# Side-chain edits in a helical minibinder against an anti-sigma factor

The starting design was a 66-residue minibinder that laid two helices across a mostly helical face of its target, an anti-sigma factor from unclassified Gammaproteobacteria.

Target sequence: MADKRKKIKERRGQTSKLIDHMLVERHQLLALLLQTSSIKAEKPSDTDLDLLNEFCQVLVDYIAAGHFGLYERIVKKKERRKSVAGTAVQVYPEIDETTQIALSFNEKYDPDNAATDLSQLHEDLSGLGVALTTRIEMEDQLIQQLFDASASVRA

Starting binder sequence: NKEEIEEKIEEWQREFNRLGSRFLELYQEFKQSDGDPELMEEIRELIREASKLFFALIKAIAEAEQ

Predicted starting complex, target first:
Amino acid sequence: MADKRKKIKERRGQTSKLIDHMLVERHQLLALLLQTSSIKAEKPSDTDLDLLNEFCQVLVDYIAAGHFGLYERIVKKKERRKSVAGTAVQVYPEIDETTQIALSFNEKYDPDNAATDLSQLHEDLSGLGVALTTRIEMEDQLIQQLFDASASVRA
Amino acid sequence: NKEEIEEKIEEWQREFNRLGSRFLELYQEFKQSDGDPELMEEIRELIREASKLFFALIKAIAEAEQ
């Protein structure tokens, strides 16, 4: 049953698959961010609240995909982790700040906590949008380093 | 001192893997519960723990190079 496509997929390994998944979630998250930015905060419809809830769930999933997909891969392979770890130390303080912003947003707009008060929603989405842009730039640096380190086959 | 750092790296790597497994369990439970906010709070706390652990890991790895 195995064919060239299966063998190529296996040789690329789980790192490429996890990064591809994260990038798909990134596109979903950014699309939902734009849609959520159109919510009428003063009089939200049921559809608007469903949209905000979906955005909050995808946000957490994206943040977790970073930690348990991308970042886990950075530290897993001893031979390659040393060059990638240097870049990670440089960028992770900013990534961590964006994690805190995203989790605070998710907590604030959790349906059971205070989702009925959307008076600050657009301001919070604007701040989150800036944070996500910063995170994406830092993540892309890590992704590039991870692929460069994987291409090296020296002992 | 470097031997102590390597032991910490191994310990923290095991803990990080455990956090990842726990996240998958919690997120599956959260989806099955139709969005239980207590499960989302556990997920938020777990991500915060993972963030602290990862930063400690990369700092320890960088220190082991010196």
């Amino acid at each position: 049953m195995a064919d060239k496509r299966k063998k190529i997929k296996e040789r690329r390994g789980q790192t490429s698959k996890l990064i591809d998944h994260m990038l798909v979630e990134r596109h979903q998250l950014l699309a939902l961010l734009l849609q959520t930015s159109s919510i009428k905060a003063e009089k939200p419809s049921d559809t608007d609240l469903d949209l905000l809830n979906e955005f909050c769930q995808v946000l957490v999933d994206y943040i977790a995909a970073g930690h348990f997909g991308l970042y886990e891969r950075i530290v897993k392979k001893k031979e390659r982790r040393k060059s990638v770890a240097g870049t990670a130390v440089q960028v992770y303080p900013e990534i961590d700040e964006t994690t805190q912003i995203a989790l605070s947003f998710n907590e604030k707009y959790d349906p059971d906590n205070a989702a009925t008060d959307l008076s600050q929603l657009h301001e919070d989405l604007s701040g989150l949008g800036v944070a996500l842009t910063t995170r994406i730039e830092m993540e892309d640096q890590l992704i590039q380093q991870l692929f460069d380190a994987s291409a090296s086959v020296r002992a | 001192n470097k031997e102590e750092i390597e032991e910490k790296i191994e310990e923290w790597q095991r803990e990080f893997n455990r956090l990842g497994s726990r996240f998958l369990e919690l997120y599956q439970e959260f989806k099955q519960s139709d969005g239980d906010p207590e499960l989302m709070e556990e997920i938020r706390e777990l991500i915060r723990e993972a963030s602290k652990l990862f930063f400690a890991l990369i700092k320890a790895i960088a220190e082991a190079e010196q």

On the binder's first helix, F16, L19 and F23 gathered around target F68. On the second, F54, F55, L57, I58 and I61 covered the surface around target V75 and Y92, while R44 and R48 formed salt bridges with target D110 and E107, respectively.

All structures and binding changes came from a model's assessment of each predicted interface, not from measurement. Each variant was built on the parent, meaning the best design up to that point, and every edit was to the binder.

## 1. F23D, I47V, R48N

F23 had rested against target A64 and F68. I47 and R48 both touched target L103, and R48 also paired with E107. The variant underperformed severely in silico. No reliable binding arrangement emerged, so new contacts could not be assigned. Placing a carboxylate against a nonpolar patch was a plausible cause, though the edits were not separated.

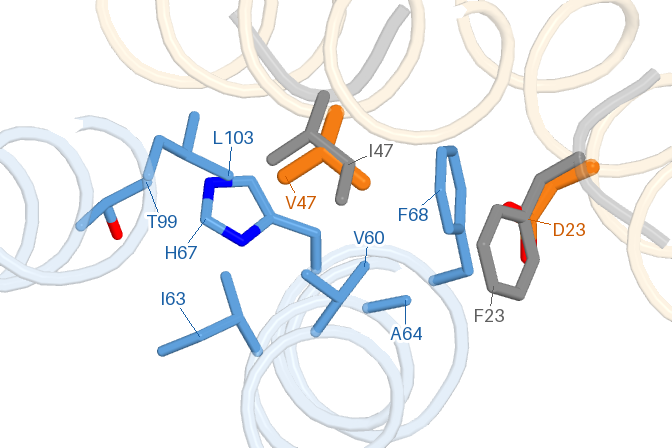
Binder edits I47V and F23D near target A64, F68 and L103, with old side chains gray, new ones orange and target residues blue. Each close-up shows one of several predicted models, with close polar atoms joined by dashes; the description keeps to bonds found in a majority of the models.

## 2. F23Y, I47R, S51N

F23 and I47 supplied nonpolar contacts, while S51 touched target H67 and hydrogen-bonded to Y92 and D96. Replacing them was predicted to be highly damaging, and the model could not place the binder with confidence. A long, charged arginine may have been hard to accommodate beside target L103.

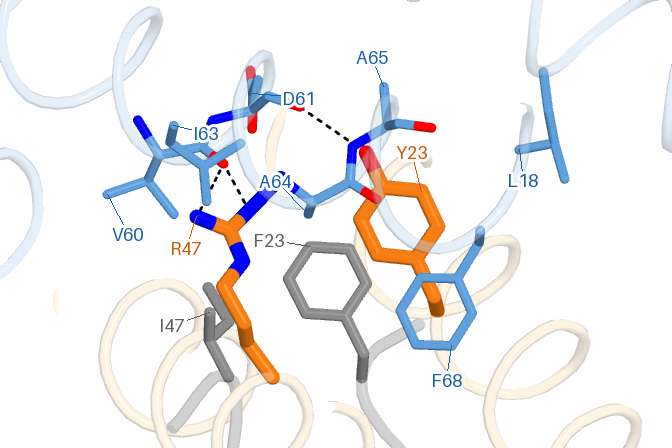
Binder edits I47R and F23Y with target V60, I63, A64 and F68.

## 3. F54Y, E65L

F54 sat among target Y71, V75 and Y92, and E65, near the binder's C-terminus, touched target K82. The pair came out far behind in the prediction. Y54 lost target V75, whereas L65 kept K82, suggesting that the added hydroxyl suited this largely nonpolar site poorly.

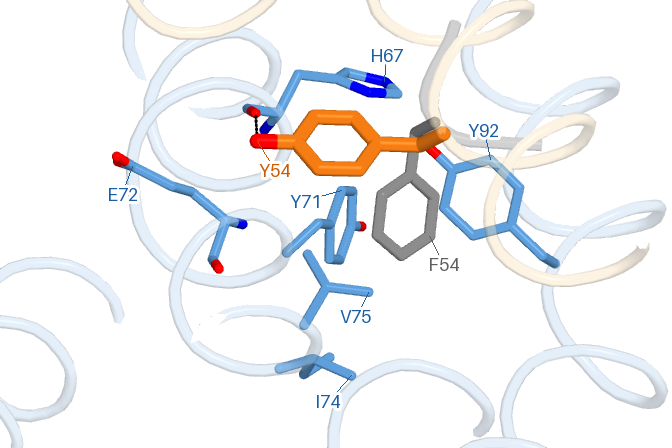
Binder edit F54Y among target Y71, V75 and Y92.

## 4. L19E, I58V, E65R

L19 had met target F68, I58 lay against A88, V89 and Y92, and E65 reached K82. The combination was computed to be unfavorable. E19 only grazed target F68, V58 no longer reached Y92, and R65 stayed on K82. Binder F16 also lost F68, so thinner coverage of the target's aromatic rings was a likely cost.

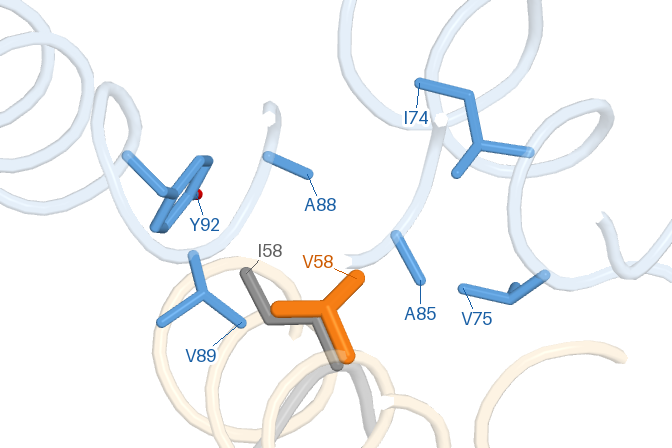
Binder edit I58V beside target A88, V89 and Y92.

## 5. Y27H, R48K, S51A

Y27 leaned on target D61, R48 paired with E107, and S51 hydrogen-bonded to Y92 and D96. The edits were predicted to be tolerated but brought no gain, and the parent was kept. H27 hydrogen-bonded to target D61, K48 retained L103 without the salt bridge, and A51 gave up the serine's bonds. Those polar links were apparently dispensable or compensated, perhaps because binder E41 no longer crowded the like-charged target E107.

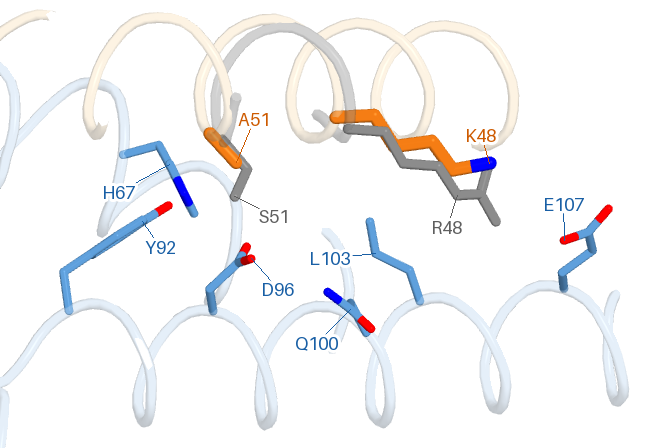
Binder edits S51A and R48K with target Y92, D96, L103 and E107.

## 6. Y27F, L46T, I47L

Y27 touched target D61, while on the second helix L46 touched F68 and I47 touched L103. This variant outperformed the parent in silico, and all three edits were carried forward. F27 kept target D61 and T46 made no lasting contact, but L47 reached V60, I63 and A64 as well as L103. Leucine branches farther from the backbone than isoleucine and may have fitted this hydrophobic patch better, although its effect was not isolated.

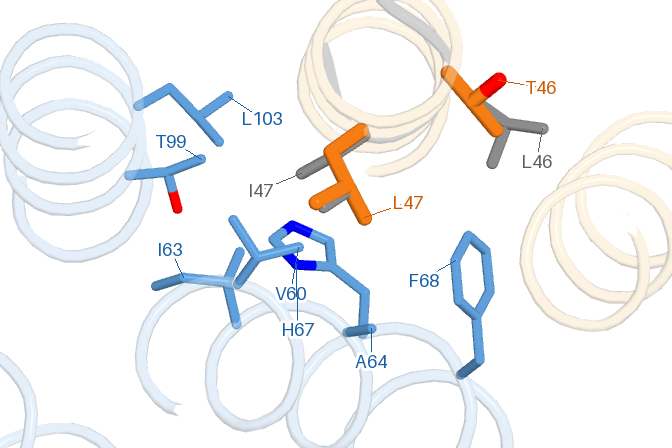
Binder edits I47L and L46T near target V60, I63, A64, F68 and L103.

## 7. I9Q, G20W, G35H

On the first helix, I9 brushed target R81 and G20 brushed F68; G35, in the loop, had no steady partner. The set was computed to be strongly unfavorable. Q9 made no stable contact, W20 met target F68, and H35 hydrogen-bonded to Q57. Binder F16 lost target H67, and I61 lost V75. The bulky tryptophan may have displaced its neighbors, or the loop may have needed glycine's flexibility.

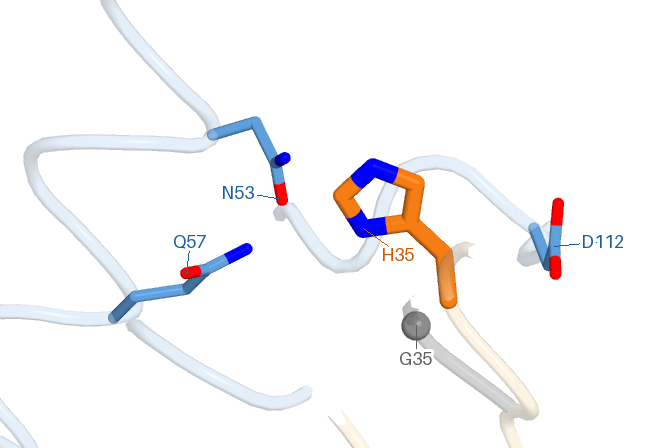
Binder edit G35H with target N53, Q57 and D112.

## 8. E6W, F16R, M40R

E6 formed a salt bridge with target R81, F16 lay against H67, F68 and E72, and M40 touched V60. The prediction put this variant far behind, with no dependable placement on the target. Introducing charge at two hydrophobic contact positions while removing a salt bridge probably disrupted too much of the interface.

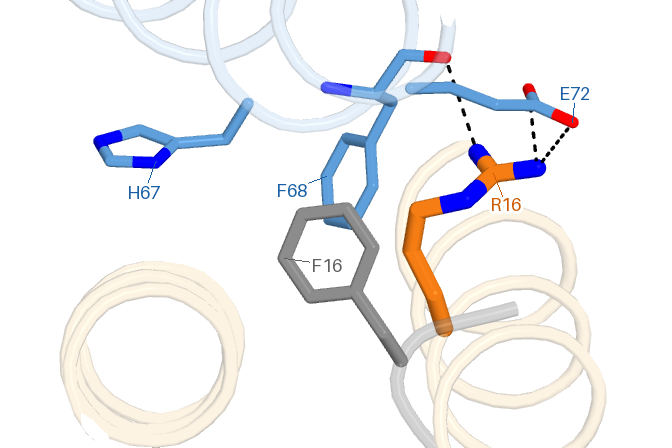
Binder edit F16R beside target H67, F68 and E72.

## 9. F30T, F54M

F30 contacted target Q57, and F54 occupied the site formed by Y71, V75 and Y92. The variant came out level in the prediction and was not adopted. T30 lost its contact, while M54 preserved the phenylalanine's partners. A flexible nonpolar side chain therefore seemed able to stand in for the ring.

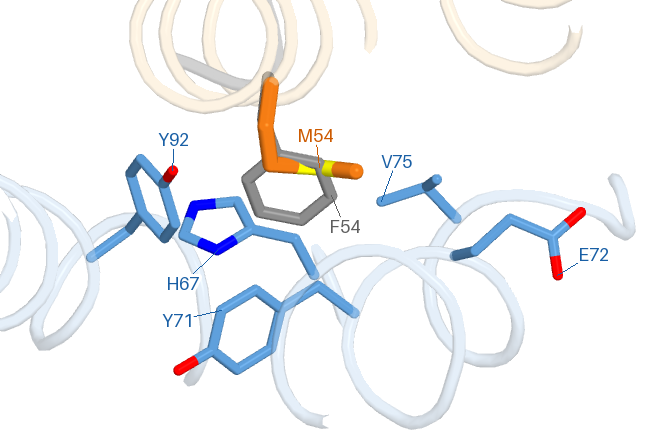
Binder edit F54M among target Y71, V75 and Y92.

## 10. F23Y, R44K

F23 covered target A64 and F68, while R44 hydrogen-bonded to N106, touched E107 and paired with D110. The variant underperformed by a wide margin in silico. Y23 kept its partners and added a hydrogen bond to target D61. K44 held N106 and met L103 but lost E107 and D110. Either the missing salt bridge or the cost of burying a hydroxyl could have been responsible.

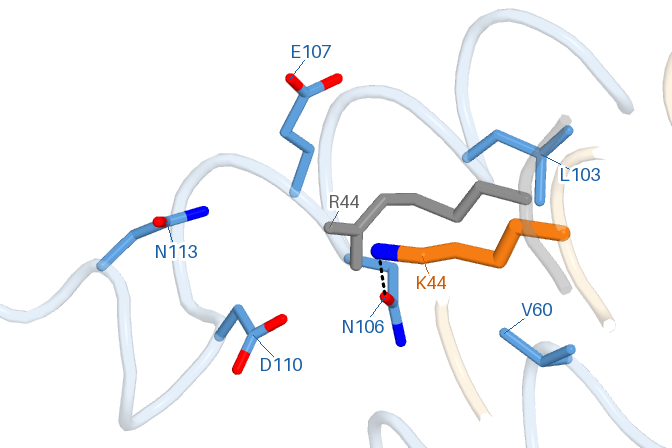
Binder edit R44K near target L103, N106, E107 and D110.

## 11. E6N, G20A

E6 paired with target R81, and G20 lay at the fringe of F68. These edits were predicted to be damaging. A20 made fuller contact with target F68, but neutral N6 had no steady partner. The extra methyl group probably did not make up for the lost charge pair.

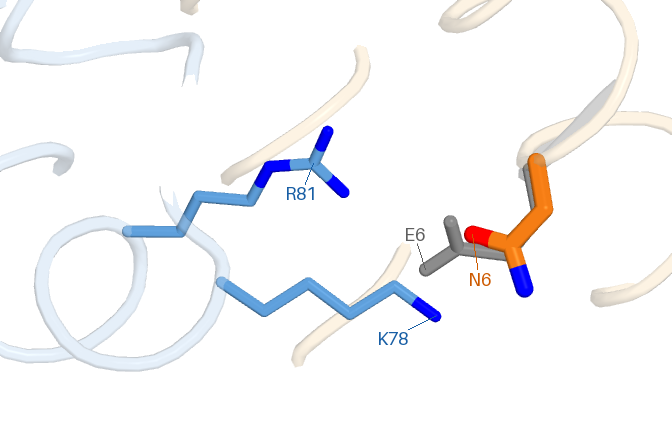
Binder edit E6N with target K78 and R81.

## 12. Q13Y, E65L

Q13 hydrogen-bonded to target R81 and the backbone of V75, and E65 lay against R81 and K82. The variant came out ahead in the prediction and became the parent. Y13 hydrogen-bonded to target E72 and rested on V75 and K76, while L65 spanned R80, R81 and K82. Binder E10 gained a salt bridge to target R80 as E6 lost its own to R81. Both new side chains may have helped by covering the aliphatic portions of this basic loop.

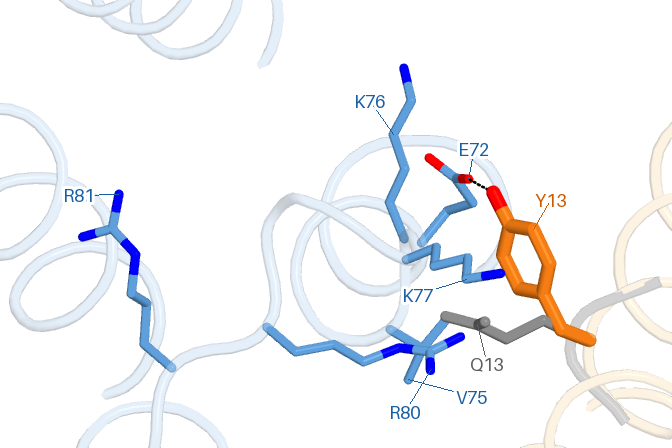
Binder edit Q13Y near target E72, V75, K76 and R81.

## 13. I9V, F54Y

I9 only skimmed target R80, whereas F54 was seated against Y71, V75 and Y92. The pair was computed to be highly unfavorable. V9 had no stable contact and Y54 kept its neighbors, but binder Y13 lost target V75 and E10 lost its bridge to R80. Together with variant 3, this pointed to the hydroxyl as a liability, although F54Y was never tested alone.

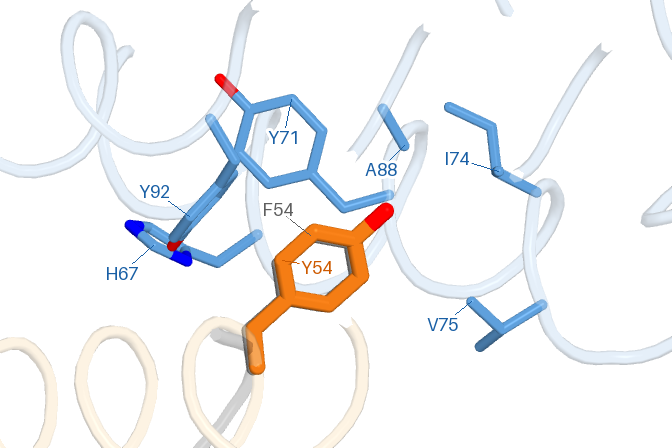
Binder edit F54Y with target Y71, I74, V75 and Y92.

## 14. E29L, F55A, A62V

E29 had no regular target partner, F55 touched target Y92 and P93, and A62 touched A85. Predicted binding was about unchanged, so the parent stayed. L29 remained unengaged, A55 kept only target Y92, and V62 added V89. The larger valine may have offset the loss of the ring.

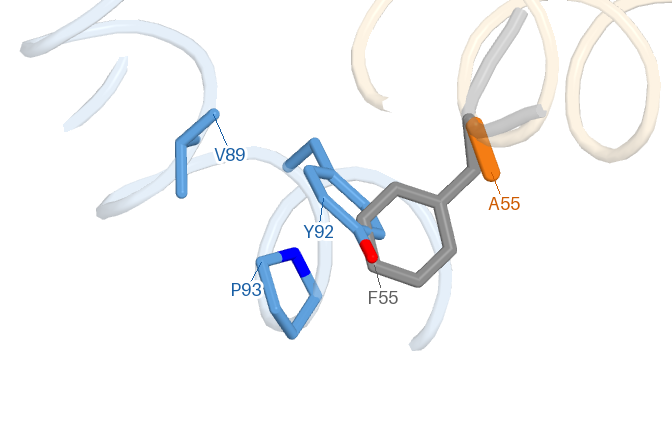
Binder edit F55A beside target V89, Y92 and P93.

## 15. E10D, F55A

E10 lay along target K77 and paired with R80, and F55 covered Y92 and P93. This combination underperformed in silico. A55 again retained target Y92, but D10 lost both partners. Aspartate carries the same charge on a shorter chain and probably could not reach the loop, though removing F55 may also have contributed.

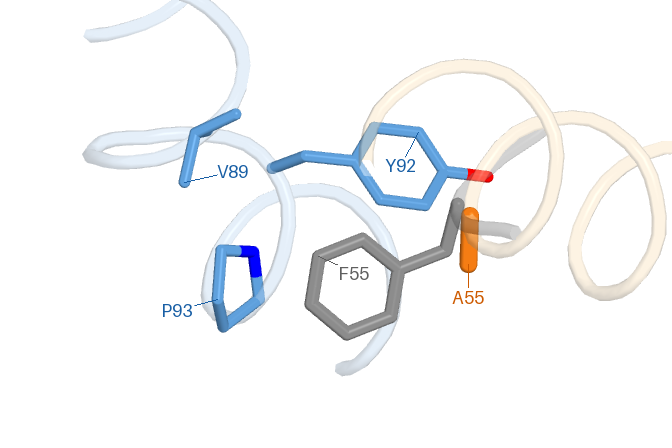
Binder edit F55A with target V89, Y92 and P93.

## 16. F55A, A62V

F55 met target Y92 and P93, and A62, two turns along, met A85. The edits were predicted to be tolerated, without displacing the parent. A55 lost target P93 and V62 gained V89, as in variant 14, implying that E29L had mattered little there. The deficit in variant 15 could thus have reflected E10D, the absence of A62V, or both.

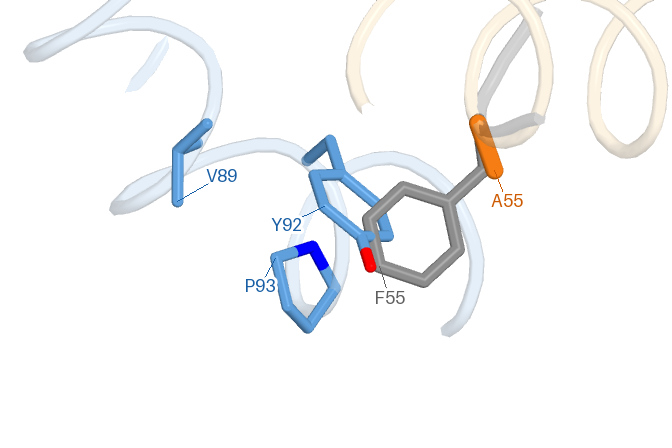
Binder edit F55A near target V89, Y92 and P93.

## 17. Y13F, F23L

Y13 hydrogen-bonded to target E72 and touched V75 and K76, while F23 lay on A64 and F68. The variant fell behind in the prediction. F13 kept its nonpolar contacts without the hydrogen bond, and L23 traded target A64 for H67. Binder F16 and L19 both lost target F68. The missing hydroxyl and the rearranged cluster were each plausible causes.

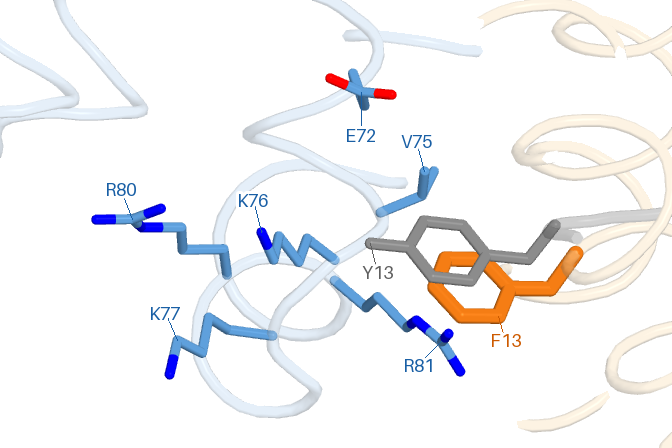
Binder edit Y13F beside target E72, V75 and K76.

## 18. F16Y, A62V, L65N

F16 contacted target H67, F68 and E72, A62 touched A85, and L65 spanned R80 to K82. The variant roughly matched the parent in silico and was not kept. Y16 added hydrogen bonding to target H67 and contact with V75, V62 stayed on A85, and N65 held only K82. Gains at position 16 may have balanced losses at 65.

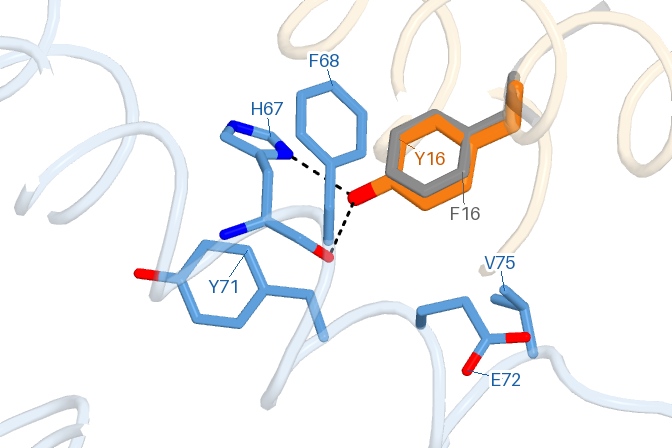
Binder edit F16Y among target H67, F68, E72 and V75.

## 19. E10N, R44K

E10 touched target K77 and bridged to R80, while R44 engaged N106, E107 and D110. The replacements were predicted to be severely damaging. N10 scarcely reached the loop, and K44 lay against target L103 and E107 with no hydrogen bond or salt bridge. Losing charge pairs at both ends of the interface was the likely reason. As in variant 10, lysine did not reproduce arginine's contacts.

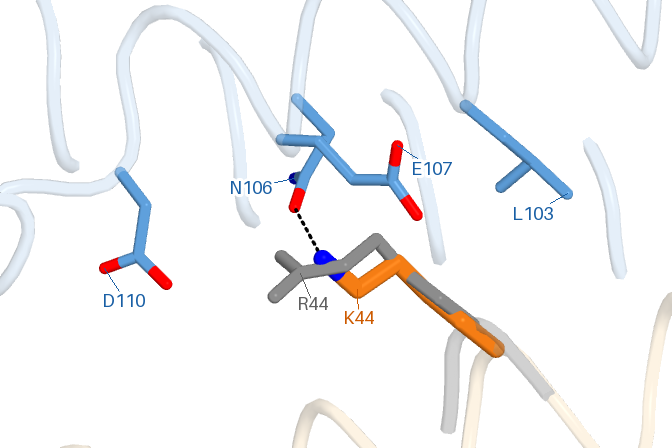
Binder edit R44K with target L103, N106, E107 and D110.

## The final design and what the predictions favored

The best design was variant 12, carrying Q13Y, Y27F, L46T, I47L and E65L. Its interface was modelled with confidence, and it far outperformed the starting design in silico.

Final binder sequence: NKEEIEEKIEEWYREFNRLGSRFLELFQEFKQSDGDPELMEEIRETLREASKLFFALIKAIAEALQ

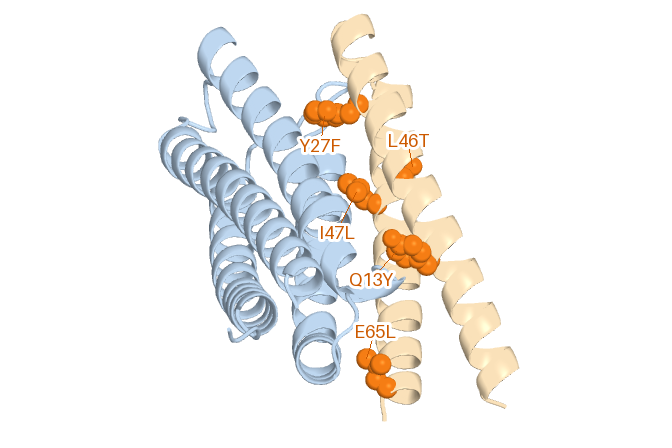
The final complex, with the target pale blue, the binder pale orange and side chains that differ from the start shown as orange spheres.

Because edits came in groups, preferences at single positions remained inferences. The predictions favored a hydrophobic center: binder F16, L19 and F23 around target F68, leucine at 47 against target V60, I63, A64 and L103, and phenylalanine or methionine at 54, with isoleucine nearby at 58. Toward the target's basic loop, they favored tyrosine at 13, bonded to target E72, together with leucine at 65. Long charged side chains flanked this center, with binder E10 reaching target R80 and binder R44 reaching target D110.

Binder positions 27, 30, 48, 51, 55, 62 and 65 accepted substitutions in some combinations, and 16 accepted tyrosine. The predictions favored avoiding charge at 16, 19, 23 and 47, tyrosine at 23 or 54, enlargement of G20, shorter side chains at 10, and lysine at 44.